Researcher: A histidine on a loop, next to a glutamate, marks this site on an actinomycete phosphatidic acid phosphatase type 2/haloperoxidase domain-containing protein.

The target sequence is: MSSISKLNDAESHVLQAIQDVAFDAPGVVPTARGLSHFGEHALGWMALSALAAGIDKPRRRQWAGVGVAAFGAHAASVVIKRVVQRRRPDYSYVRVGVKTPSRLSFPSSHSTSTTAFLVAAARVTGNRSFWLGVPVMMASRMVLGVHYPSDTAVGALLGATTAQVVSRLERKTA

The starting minibinder is: NIYLRIIKANAKLEIIIFKKVLSKLEDDDDDDDEIKEIIIKVLKILIEADEDEVKEIEEALKQ

How do they meet?

Modeller: Every structure and binding effect here comes from computation, not experiment. The binder's first helix runs past target His37, Glu40, His41 and Phe71, while its second reaches Ala75, Val78, Val79, Arg82 and Pro101. The start is our working design.

Researcher: The first trial combines Y3N, E48D, D50W and D52Q. My claim is that predicted binding stays about equal. True or false?

Modeller: False; it is far worse, with no reliable placement. Binder Glu48 and Asp52 form salt bridges with target Arg82, so shortening one and neutralizing the other may be costly, though no change is isolated.

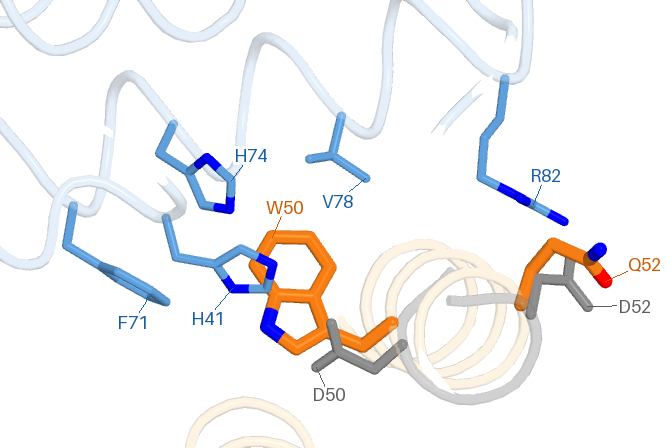
D50W and D52Q overlaid on the earlier pose near target His41 and Arg82, with old side chains gray, new ones orange and target residues blue. The close-ups each come from a single predicted structure, whose polar contacts are dashed; the discussion ignores those that don't recur across predictions.

Researcher: True or false: with I45V, A49Q, D50N and E53K, the binder is predicted to hold less tightly.

Modeller: True, much less, and its position becomes uncertain. Binder Ile45 and Ala49 rest against target Arg82, so resizing them may spoil the fit. Lysine also replaces Glu53, which hydrogen-bonds to target His41.

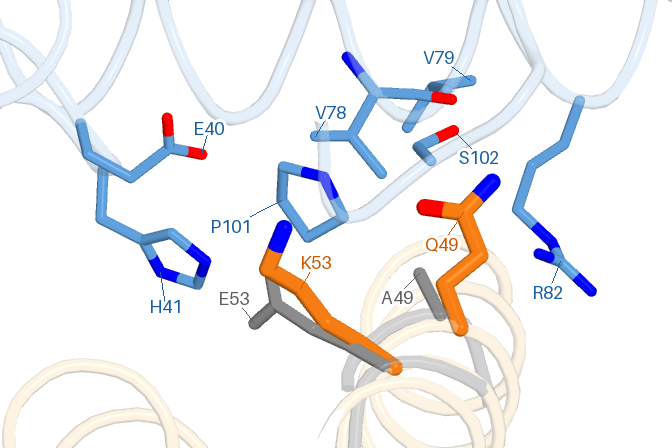
E53K and A49Q overlaid on the earlier pose near target Glu40, His41 and Arg82.

Researcher: Do E48L and E53W leave binding intact?

Modeller: No, they badly impair predicted binding, and no dependable complex emerges. Leucine cannot pair with target Arg82, and tryptophan is a bulky substitute for the carboxylate beside target His41.

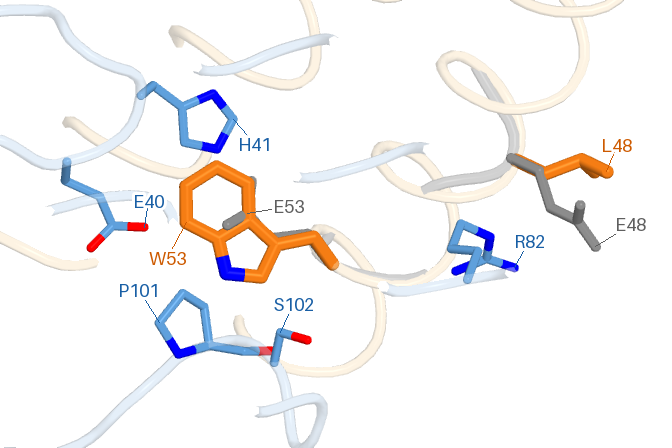
E53W and E48L overlaid on the earlier pose near target His41, Arg82 and Pro101.

Researcher: True or false: E14D, L46E, E48M and E53Q make a weaker binder.

Modeller: True, far weaker in the prediction, with docking unresolved. Binder Leu46 lies against target Ala75 and Val78, an unwelcoming place for a charge. Shortening Glu14 may also pull it from target His41.

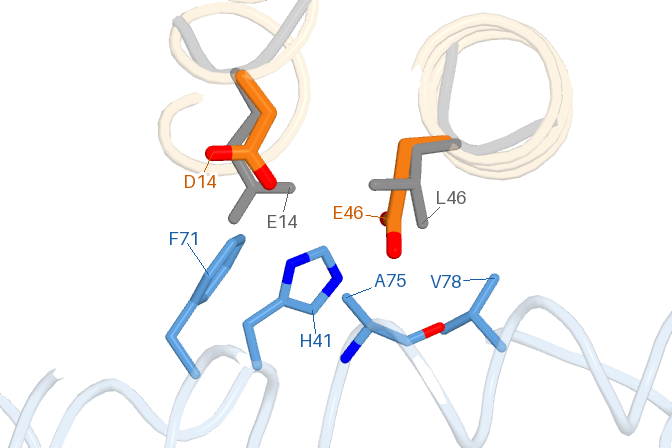
L46E and E14D overlaid on the earlier pose near target His41, Ala75 and Val78.

Researcher: I claim the Y3K, E14Q, F18I and E56Q variant roughly matches the working design.

Modeller: False; it is predicted to bind far worse and has no trustworthy orientation. It gives up the binder's rings at Tyr3, against target His37 and Glu40, and Phe18, against target Phe71. Either could matter, as could the lost charges.

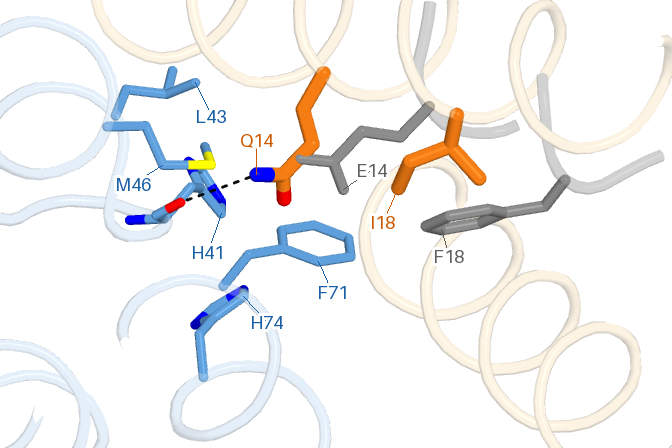
E14Q and F18I near target His41, Phe71 and His74.

Researcher: True or false: L46A alone loosens the predicted grip.

Modeller: True, greatly, and the arrangement becomes doubtful. Alanine probably cannot reach target Ala75 and Val78 as leucine does, leaving that hydrophobic patch poorly covered.

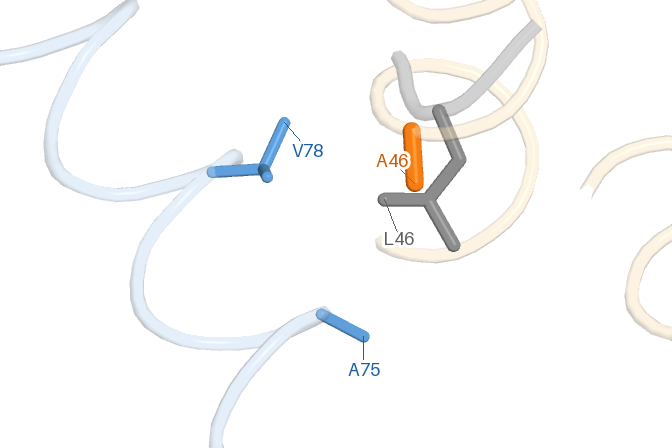
L46A beside target Ala75 and Val78.

Researcher: Does binding survive L46G with E53V?

Modeller: No, predicted binding falls steeply, without a clear pose. Glycine removes the binder's Leu46 side chain and tends to destabilize helices, while valine cannot hydrogen-bond to target His41.

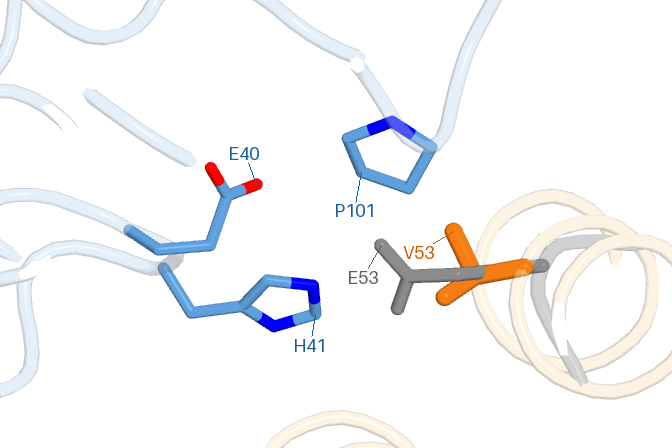
E53V overlaid on the earlier pose near target Glu40, His41 and Pro101.

Researcher: True or false: E48N weakens the binder.

Modeller: True, and the predicted loss is large, with no settled binding mode. Asparagine is polar but shorter and neutral, which suggests target Arg82 needs glutamate's charge, its reach, or both.

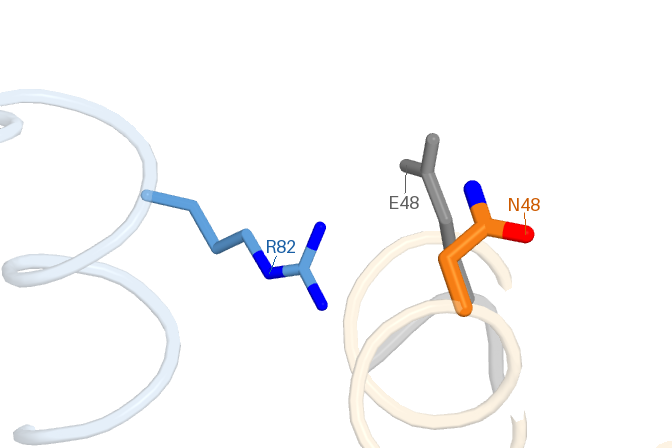
E48N beside target Arg82.

Researcher: Take I7V with E48Q. My claim is about equal binding.

Modeller: False; predicted binding is far poorer and the placement unreliable. Glutamine keeps binder Glu48's length without its charge, but valine also trims Ile7 where it touches target Glu40, so charge isn't isolated.

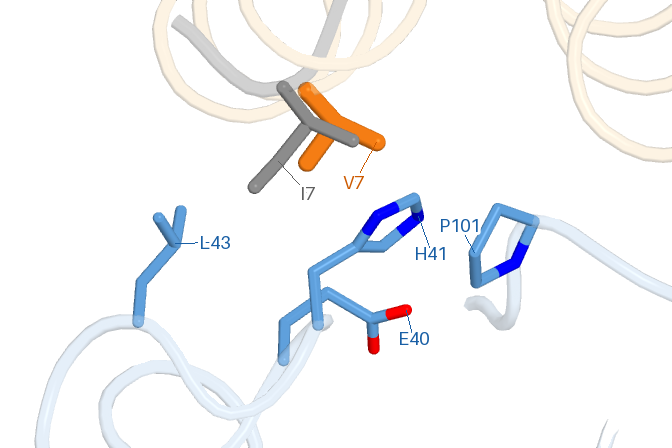
I7V near target Glu40, His41 and Pro101.

Researcher: True or false: the E14Q and D52E variant binds less tightly.

Modeller: True, much less by prediction, with no convincing complex. Both changes look mild, but the binder's hydrogen bond to target His41 and salt bridge to Arg82 may depend on exact charge and length.

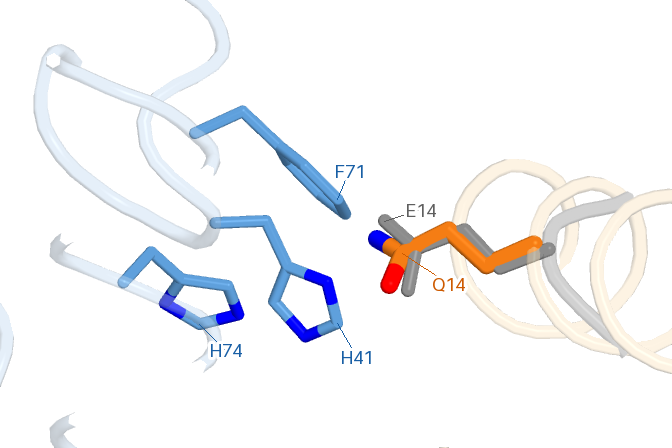
E14Q overlaid on the earlier pose near target His41, Phe71 and His74.

Researcher: Do N10S, E14K, E48K and E53L preserve binding?

Modeller: No, modelled binding suffers severely, and the binder finds no definite seat. Asn10, Glu14 and Glu53, its hydrogen-bond partners for target His41, all change together, and Lys48 would likely repel target Arg82.

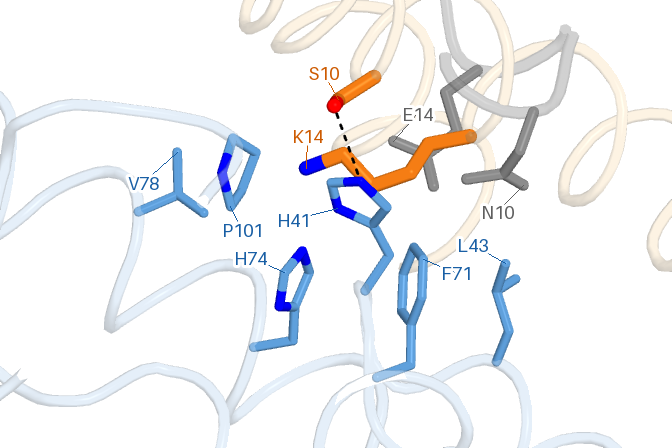
E14K and N10S near target His41, Leu43 and Phe71.

Researcher: True or false: A49P yields a weaker binder.

Modeller: True, far weaker as computed, with its orientation undetermined. Proline lacks a backbone amide hydrogen and probably distorts the second helix just where binder Ala49 meets target Arg82.

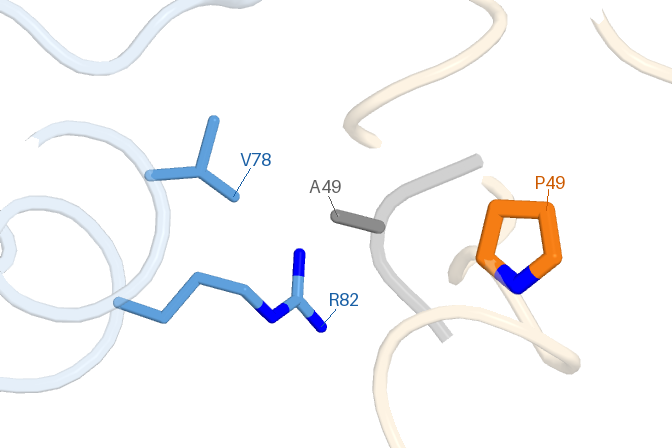
A49P overlaid on the earlier pose beside target Val78 and Arg82.

Researcher: I claim E53Y binds about as well as the working design.

Modeller: False; the prediction is far worse and offers no firm pose. Binder Glu53 sits near the like-charged target Glu40, yet any relief from removing its charge seems outweighed, perhaps by losing its fit against target His41 and Pro101.

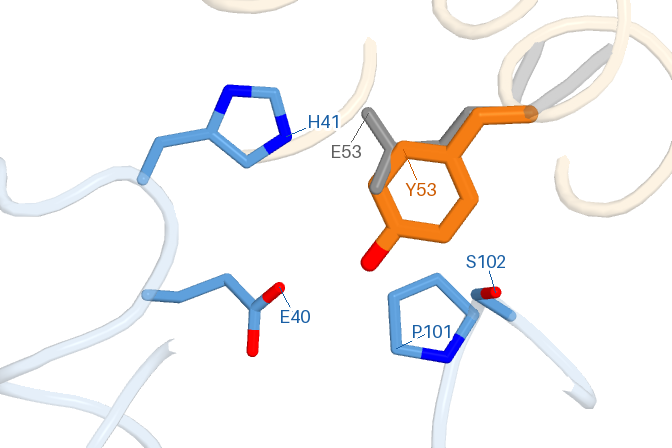
E53Y overlaid on the earlier pose near target Glu40, His41 and Pro101.

Researcher: True or false: Y3R with E53Q gives looser binding.

Modeller: True, far looser in the model, with docking unclear. Arginine might seem suited to target Glu40, but the binder loses its ring beside target His37 along with the Glu53 carboxylate, and either could be responsible.

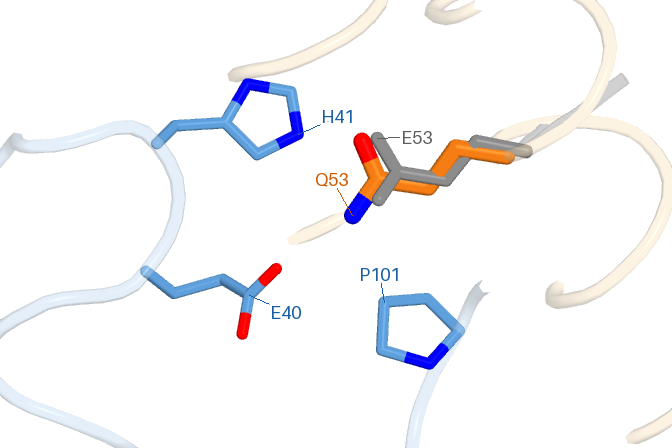
E53Q overlaid on the earlier pose near target Glu40, His41 and Pro101.

Researcher: Do E14L, A49L, E53Q and E56I leave binding intact?

Modeller: No, predicted binding drops sharply, and the placement is too uncertain to read. Binder Leu14 might suit target Phe71 but cannot hydrogen-bond to His41, and Leu49 may crowd target Arg82.

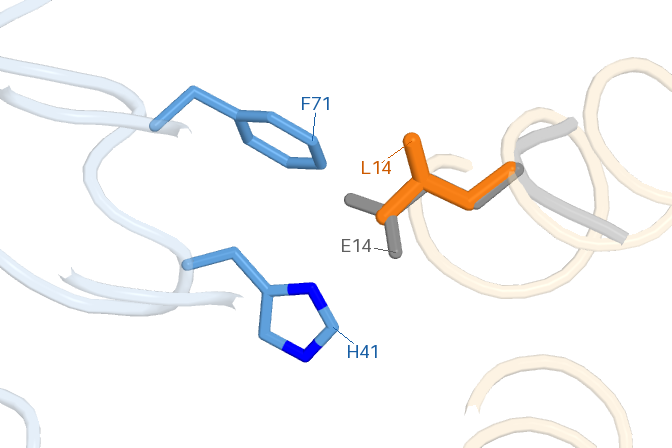
E14L overlaid on the earlier pose near target His41 and Phe71.

Researcher: True or false: F18Y makes a weaker binder.

Modeller: False, it is predicted to be stronger, and becomes the working design. Tyrosine keeps the ring against target Phe71, and binder Glu14 now also nestles against target His41. The added hydroxyl shows no hydrogen bond to the target, so the contacts don't fully explain the gain.

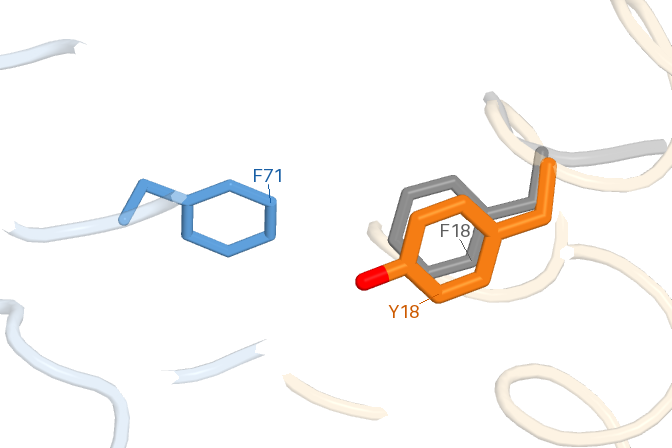
F18Y beside target Phe71.

Researcher: I claim Y3H with A60M binds about as well as this working design.

Modeller: False; it is predicted to bind better, and both changes carry forward. Binder His3 keeps a ring on target His37 but leaves Glu40. Met60 reaches target Lys99 and Pro101, where alanine made no lasting contact. That added nonpolar contact may help, though neither change appears alone.

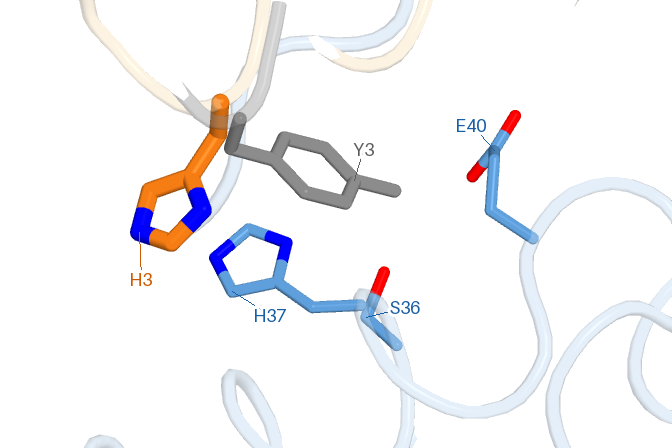
Y3H near target Ser36, His37 and Glu40.

Researcher: True or false: I7M, N10S, A11S and I17F together bind less tightly than the working design.

Modeller: False; predicted binding is tighter, and all are kept. The binder's flexible Met7 touches target Pro101 as well as Glu40. Ser10 retains the hydrogen bond to target His41 and now sits snugly against it, Ser11 only grazes it, and Phe17 makes no sustained target contact.

Elsewhere, binder Glu14 gains a hydrogen bond to target His74, Leu46 extends to target Val79, and Glu53 no longer crowds target Glu40. The credit belongs to the set. N10S also appeared in a far worse variant, so its companions evidently matter.

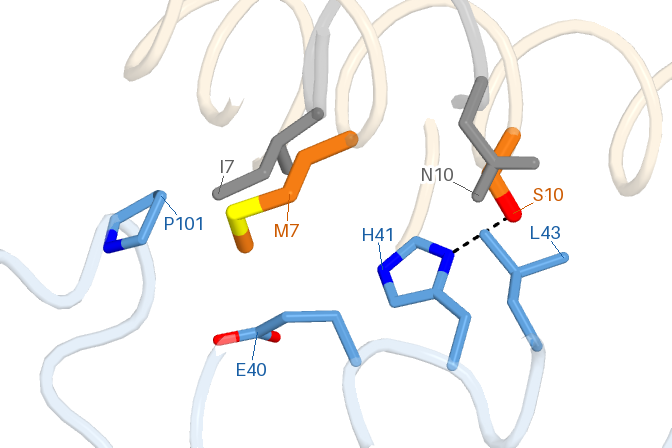
N10S and I7M near target Glu40, His41, Leu43 and Pro101.

Researcher: Do M7Q, E14R, Y18F and E53Q leave the working design's binding intact?

Modeller: No, they greatly impair predicted binding. Binder Gln7 and Asn1 gain hydrogen bonds to target Glu40 and Lys99, respectively. But Arg14, while still bonded to target His41, loses His74 and Phe71, and binder Gln53 and Ser10 lack the earlier bonds to His41. Phe18 stays on Phe71 but undoes an earlier gain. The new contacts apparently cannot make up for these losses.

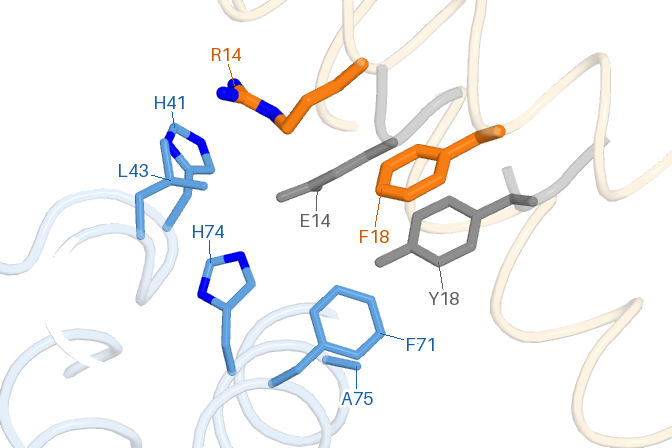
E14R and Y18F near target His41, Phe71 and His74.

Researcher: Which design is best overall?

Modeller: The one carrying Y3H, I7M, N10S, A11S, I17F, F18Y and A60M. Its modelled interface is confident, and it is predicted to bind far better than the start.

Its sequence is: NIHLRIMKASSKLEIIFYKKVLSKLEDDDDDDDEIKEIIIKVLKILIEADEDEVKEIEEMLKQ

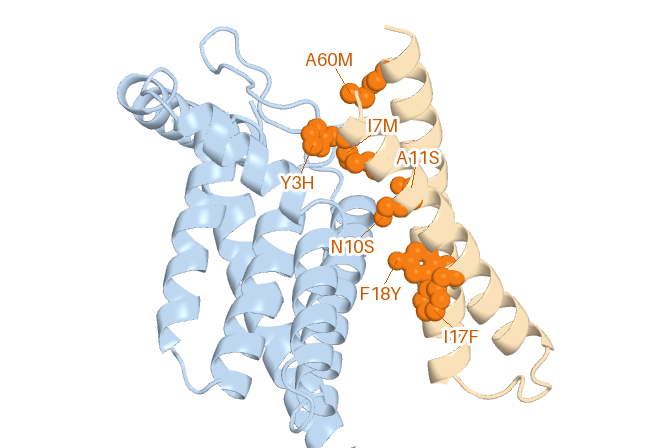
The final complex, with the target pale blue, the binder pale orange and side chains that differ from the start as orange spheres.

Researcher: So what does this target want from a binder?

Modeller: The predictions favor polar partners around target His41: serine or asparagine at binder position 10, and glutamates at 14 and 53. For target Arg82, they favor binder Glu48 and Asp52, with Ile45 and a small Ala49 alongside.

They favor binder Leu46 on the target's Ala75, Val78 and Val79 patch, tyrosine at 18 against target Phe71, and a ring at 3 against target His37. Methionines at binder 7 and 60 reach target Pro101, though their support comes only from combined changes.

They disfavor shrinking binder Leu46, putting proline at 49, or replacing Glu48 or Glu53. Replacements of Glu14 and Asp52 also fare poorly, but always alongside other changes, so that warning is less certain.